# Minibinder design against a Sesamum RNase H-like domain protein

The target was a reverse transcriptase RNase H-like domain-containing protein from Sesamum.

Target sequence: MQRVHELKQVCNNLPKLAIPQDEDELVVYTDANDYRWAAVLMKKTTTGEEPCRYTGGLFTEQQAQMWHINEKEFFAVWKAFKKWPLFLLAKEFTLKVDNTNVKVFLKNKLESKIEKTCIIRWQAECQYYCYNIVVIKSHENVLADFLTRDGGI

Starting binder: GKKARIRRAIRRVLRRYRRIQRREARGDDDDDDEDDEEFQLVRLLIQLKHEAREDGISAEEVIEMFREMAGGDEDFDELAFFFRRFVRRQ

Predicted structure:
Amino acid sequence: MQRVHELKQVCNNLPKLAIPQDEDELVVYTDANDYRWAAVLMKKTTTGEEPCRYTGGLFTEQQAQMWHINEKEFFAVWKAFKKWPLFLLAKEFTLKVDNTNVKVFLKNKLESKIEKTCIIRWQAECQYYCYNIVVIKSHENVLADFLTRDGGI
Amino acid sequence: GKKARIRRAIRRVLRRYRRIQRREARGDDDDDDEDDEEFQLVRLLIQLKHEAREDGISAEEVIEMFREMAGGDEDFDELAFFFRRFVRRQ
Repeated sequence: MQRVHELKQVCNNLPKLAIPQDEDELVVYTDANDYRWAAVLMKKTTTGEEPCRYTGGLFTEQQAQMWHINEKEFFAVWKAFKKWPLFLLAKEFTLKVDNTNVKVFLKNKLESKIEKTCIIRWQAECQYYCYNIVVIKSHENVLADFLTRDGGI
Repeated sequence: GKKARIRRAIRRVLRRYRRIQRREARGDDDDDDEDDEEFQLVRLLIQLKHEAREDGISAEEVIEMFREMAGGDEDFDELAFFFRRFVRRQ
């Protein structure tokens, strides 16, 4: 019991929050699994990356049942963009994901007779942002993955 | 006076920002419509930029008014950062 409480305290104490400077590059990491999604906003400094913001949530029962994992991972990207326009609309940033299908949803022409209406809408809304996509390995997506699990919220 | 309009605009910015921060501090995620609150703050910052330009008030003068009106550094630092970035981009 006490060990579980101590773990929850450590996870709940994830830092908020460097304020980036104008010259700092911004990096967004996202991840999702069947039940949870998460995103982390990082700033890139000379010593590495520092967290600035994080967010996440549960899928509804219907979303969890009806959405393919690739759609859930794209949802995480769309939610991050919608959550952080104050950071992300003002300057080009880097988006890092560990799923190549997210890049397809963001960059390729999607056919409305194949894709859900929400997927088409999310793609359109993401076009307001200026960013580079980098596909990374799952072991490089540590904090976003952690937030989809026991460290989430 | 001329600055009264800008002070009202800054109050709108501060109220919206503080509402967002209070929501985040509570961890309240019941927010299908909350997705728009951050966009509304972007719109208020852009409106503030436009009104200041119309009234001949420089960006640095607006930032000093933020400092005076925020009462504490916590709200000022982040809002000044956002305002500077949107002043520089169209």

Binding was never measured; every structure and outcome here is a computed prediction.

## 1. E38H

E38, in the binder's second helix, lay against target K83 and P85 and formed a salt bridge with K83. With histidine there, the design ranked worse, and the starting sequence remained the running best. The variant could not be placed reliably on the target, so the cause was uncertain. A rigid ring may have fitted this spot less well than a slender, flexible side chain.

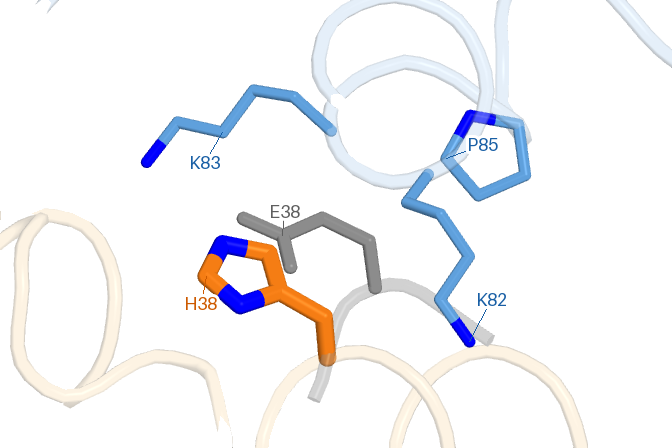
E38H overlaid on the earlier pose near target K82, K83 and P85, with the old side chain gray, the new one orange and target residues blue. In every panel, a dashed line is a polar contact in that particular model; the text follows the consensus of the predictions, so the two can differ.

## 2. R85N

Binder R85, in the fourth helix, hydrogen-bonded to the backbone of target F87 and rested against target K91, bringing like charges together. The substitution improved predicted binding and became the running best.

N85 hydrogen-bonded to target D22 and touched A90. Elsewhere, binder V42, E78 and F81 gained contacts with target L89, F87 and L26, respectively. Binder D35 lost its salt bridge to target K79, while F39 left target P85 and V42 left target L86. The short, neutral amide probably helped by relieving repulsion with K91 while still finding a polar partner.

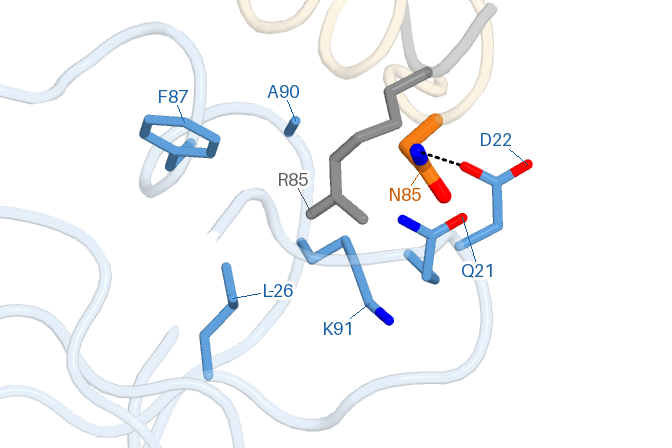
R85N among target Q21, D22, L26, F87, A90 and K91.

## 3. R84Y

In the running best, binder R84 lay against target D22 and formed a salt bridge with it. Computed binding went down sharply with tyrosine, and arginine was kept. Y84 still touched D22 but could not pair with its charge, which suggested that the electrostatic attraction mattered more than simple contact.

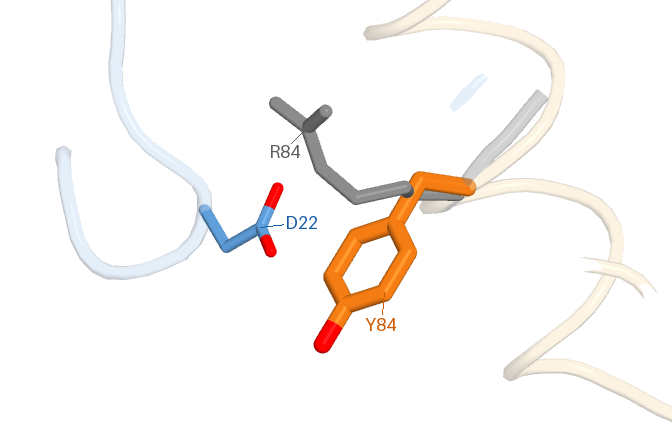
R84Y beside target D22.

## 4. D36Y/V42Y/N85F

In the binder's second helix, D36 had no consistent target contact, while V42 sat on target P85 and L89. Binder N85 hydrogen-bonded to target D22 and touched A90. Together, the substitutions were predicted to destabilize the complex greatly, and none was carried forward.

No dependable binding arrangement emerged. Tyrosine may have been too large for the space V42 filled, and phenylalanine could not supply asparagine's hydrogen bond, but this step could not separate the three effects.

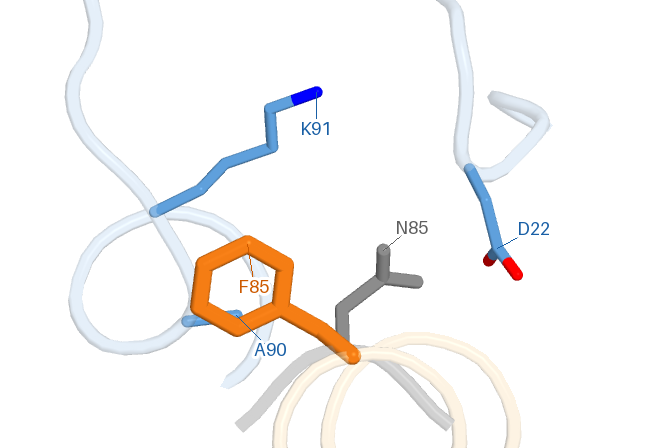
N85F near target D22, A90 and K91.

## 5. Q47E

Binder Q47, in the second helix, made no lasting contact with the target. Predicted binding was essentially unchanged by glutamate, so the running best stood. E47 also stayed clear of the target, leaving its new charge without a partner there.

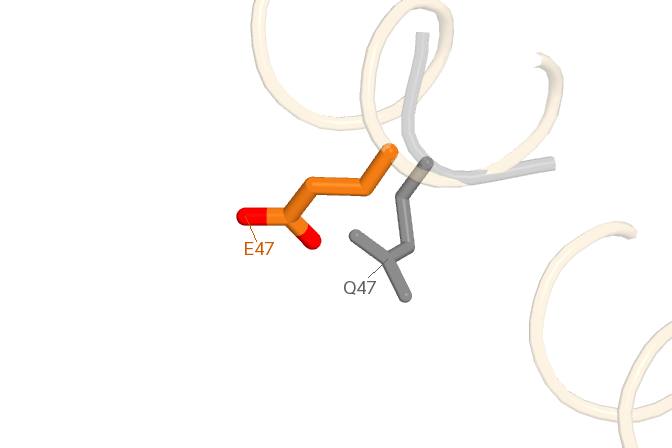
Q47E, with no target residue near enough to show.

## 6. Y17L/L45F/F81E

Binder Y17 in the first helix and L45 in the second only grazed target L86. Binder F81, in the fourth helix, nestled among target P20, L26, F87, A90 and K91. This combination ranked far worse and was discarded.

The variant's position on the target was too uncertain to assign contacts. Putting a carboxylate in the largely nonpolar site of F81 was a plausible cause, since burying a charge is costly, although the other two substitutions could have contributed.

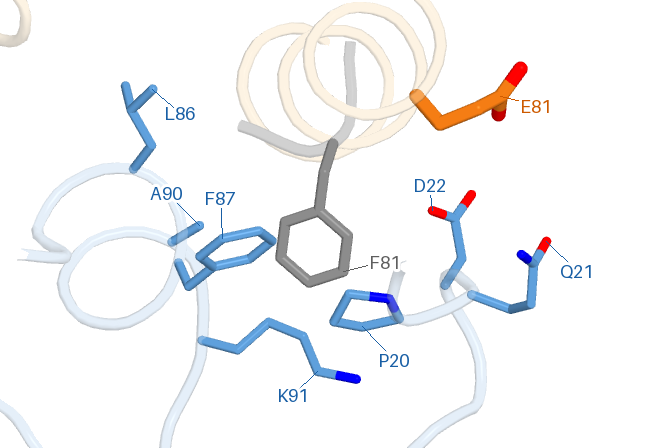
F81E overlaid on the earlier pose among target P20, Q21, D22, L86, F87, A90 and K91.

## 7. E24R/E34Y/F86Y

Binder E24, in the first helix, formed a salt bridge with target K83. E34, in the second, had no persistent target contact, and F86, in the loop after the fourth, touched target A90. Computed binding went up, and all three substitutions entered the running best.

Y86 kept the contact with A90, while neither R24 nor Y34 engaged the target consistently. Binder L79 gained a contact with target L86. That extra nonpolar packing may have helped, but the contacts did not clearly explain the gain or credit any one substitution.

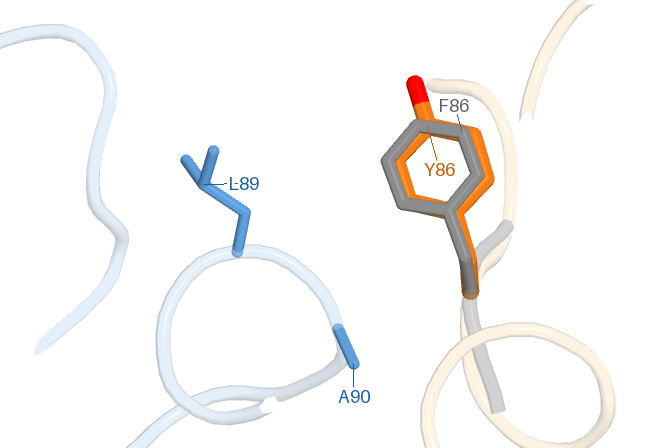
F86Y beside target L89 and A90.

## 8. E78D

Binder E78, in the fourth helix, lay against target L86 and F87. Shortening it to aspartate left the design ranking about the same, and glutamate was retained.

D78 kept both contacts, but the binder shifted. Its Y17 reached target L86, and its R24 hydrogen-bonded to the backbone of target K83, close to that lysine's positive charge. Binder D35 lost contact with target K82, as did N85 with target A90. These gains and losses may have roughly cancelled.

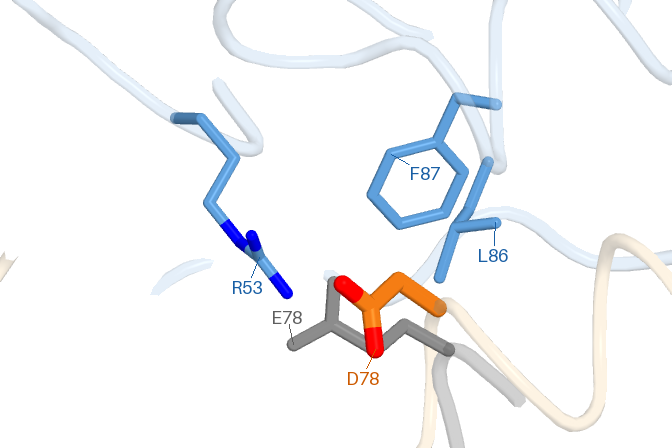
E78D near target R53, L86 and F87.

## 9. E38Q

By this step, binder E38 touched target P85 but no longer had its salt bridge to K83. Glutamine was predicted to stabilize the complex, and this variant became the running best.

Q38 stayed on P85 and hydrogen-bonded to the backbone of target K82 and K83. Binder R89 also gained a contact with target C130. Unlike a carboxylate, an amide can donate hydrogen bonds to backbone carbonyls, which likely explained the benefit. Histidine, tried in the starting design, may have lacked the reach or geometry to do the same.

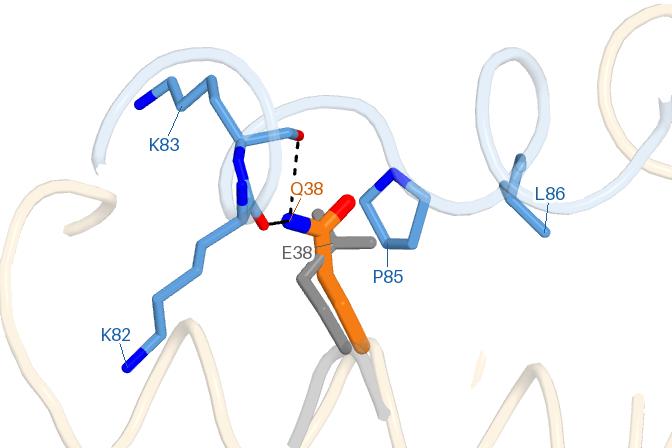
E38Q beside target K82, K83, P85 and L86.

## 10. D30N

Binder D30, in the acidic loop between the first two helices, only brushed target K79 and K83. With asparagine, computed binding held about level, and the substitution was not adopted. N30 hydrogen-bonded to K83 and, through a backbone group, to K79. These bonds may have merely offset the loss of a negative charge near the lysines.

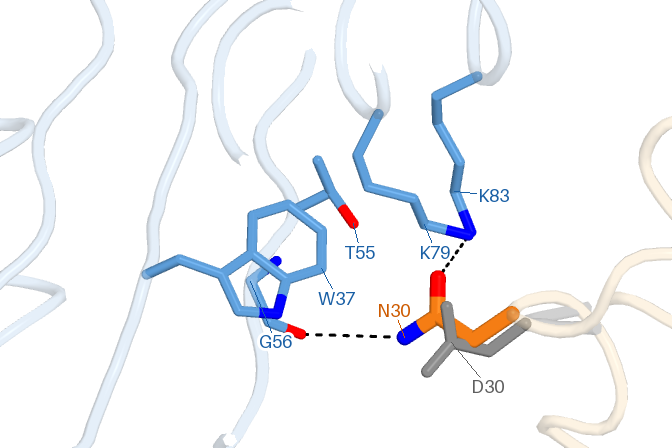
D30N near target W37, T55, G56, K79 and K83.

## 11. I57V

Binder I57, in the loop after the second helix, had no regular contact with the target. The valine variant ranked about level with the running best, which was kept. V57 was likewise away from the interface, where trimming one carbon apparently mattered little.

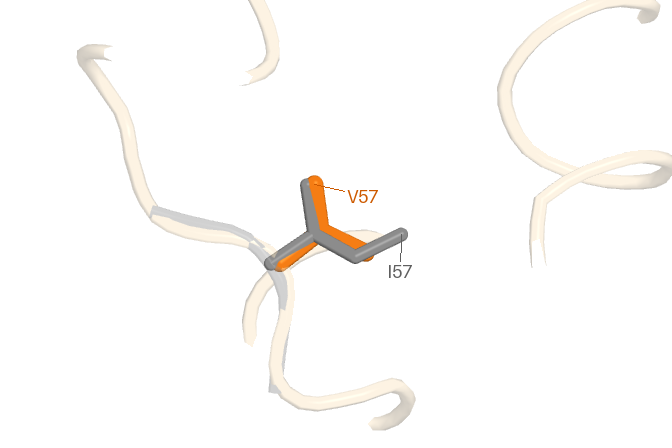
I57V, with no target residue within drawing range.

## 12. R22E

Binder R22, in the first helix, did not touch the target consistently. Reversing its charge left predicted binding much as it was, so arginine stayed. The glutamate found no partner on the target either, suggesting that charge at this position had little bearing on the interface.

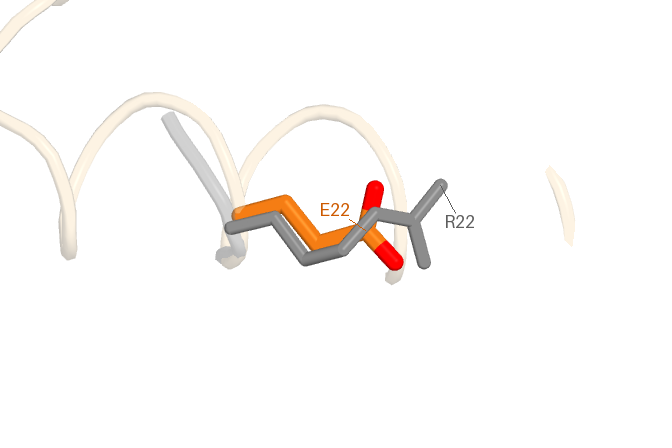
R22E, with no target residue close enough to appear.

## 13. I63V

Binder I63, in the third helix, had no stable target contact. Valine made no appreciable difference to computed binding and was not carried forward. V63 stayed off the target, although binder L79 lost its contact with target L86. That particular contact therefore seemed dispensable.

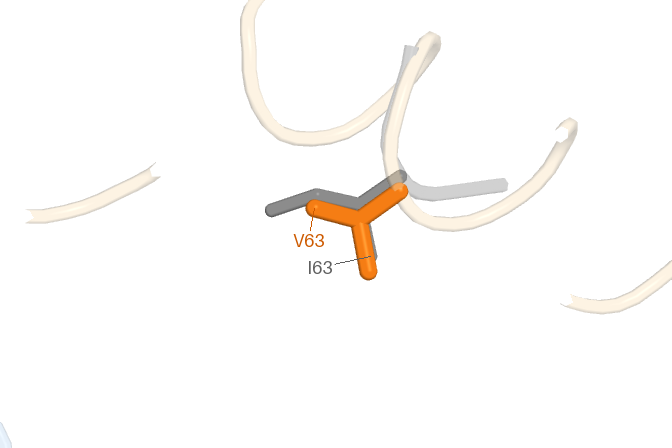
I63V, shown without target residues because none lay nearby.

## 14. L79Y

In the running best, L79 of the binder's fourth helix rested on target L86. Predicted binding was greatly reduced by tyrosine, and leucine was retained. Y79 still touched L86, but binder L41 no longer did. The larger ring may have crowded that shared site or disturbed the packing between the binder's helices.

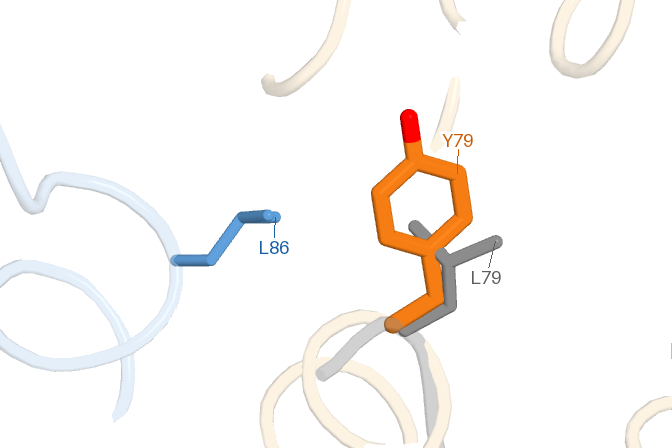
L79Y beside target L86.

## 15. E78P

Binder E78 lay against target L86 and F87 and, in this running best, also formed a salt bridge with target R53. The proline variant ranked worse and was set aside.

P78 kept the nonpolar contacts but lost the salt bridge. Because aspartate had been tolerated without a defined bridge, the cost may have come from removing negative charge near R53 altogether, or from proline constraining the helix backbone.

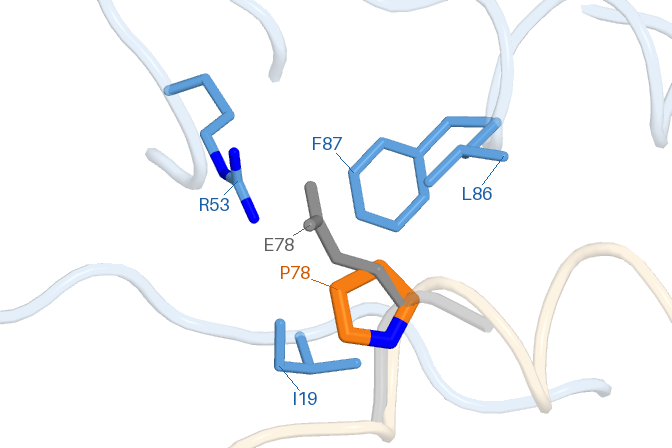
E78P near target I19, R53, L86 and F87.

## The resulting design

The best design overall came from step 9 and carried E24R/E34Y/E38Q/R85N/F86Y. It ranked far better than the start, and its interface was predicted with confidence.

Final binder: GKKARIRRAIRRVLRRYRRIQRRRARGDDDDDDYDDEQFQLVRLLIQLKHEAREDGISAEEVIEMFREMAGGDEDFDELAFFFRNYVRRQ

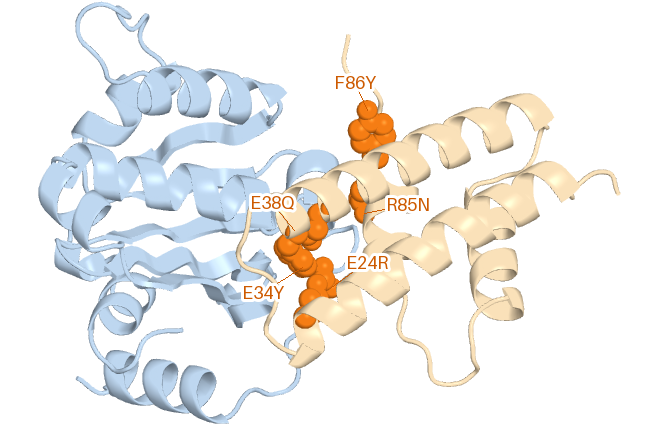
The whole final complex, with the target pale blue, the binder pale orange and side chains that differ from the start as orange spheres.

## What this target wants from a binder

The predictions favored nonpolar coverage of target P85, L86, F87, L89 and A90. Binder F39, L41 and V42 supplied this from the second helix, and L79, F81 and F82 from the fourth, with F81 also reaching target P20 and L26. Leucine was strongly preferred to tyrosine at binder position 79. Variants containing V42Y or F81E fared badly, though neither substitution was tested alone.

Around that patch, the predictions favored well-matched polar groups on the binder: arginine at 84 for target D22, a small neutral amide at 85 near target D22 and K91, glutamine at 38 for the backbone of target K82 and K83, and an acid at 78 near target R53. Binder D29 and D35 also paired with target K83 and K82, respectively.

The choices to avoid, by these predictions, were histidine at binder position 38, proline at 78, tyrosine at 79 or 84, and a positive charge at 85 facing target K91. The substitutions tried at binder positions 22, 30, 47, 57 and 63 had little computed effect.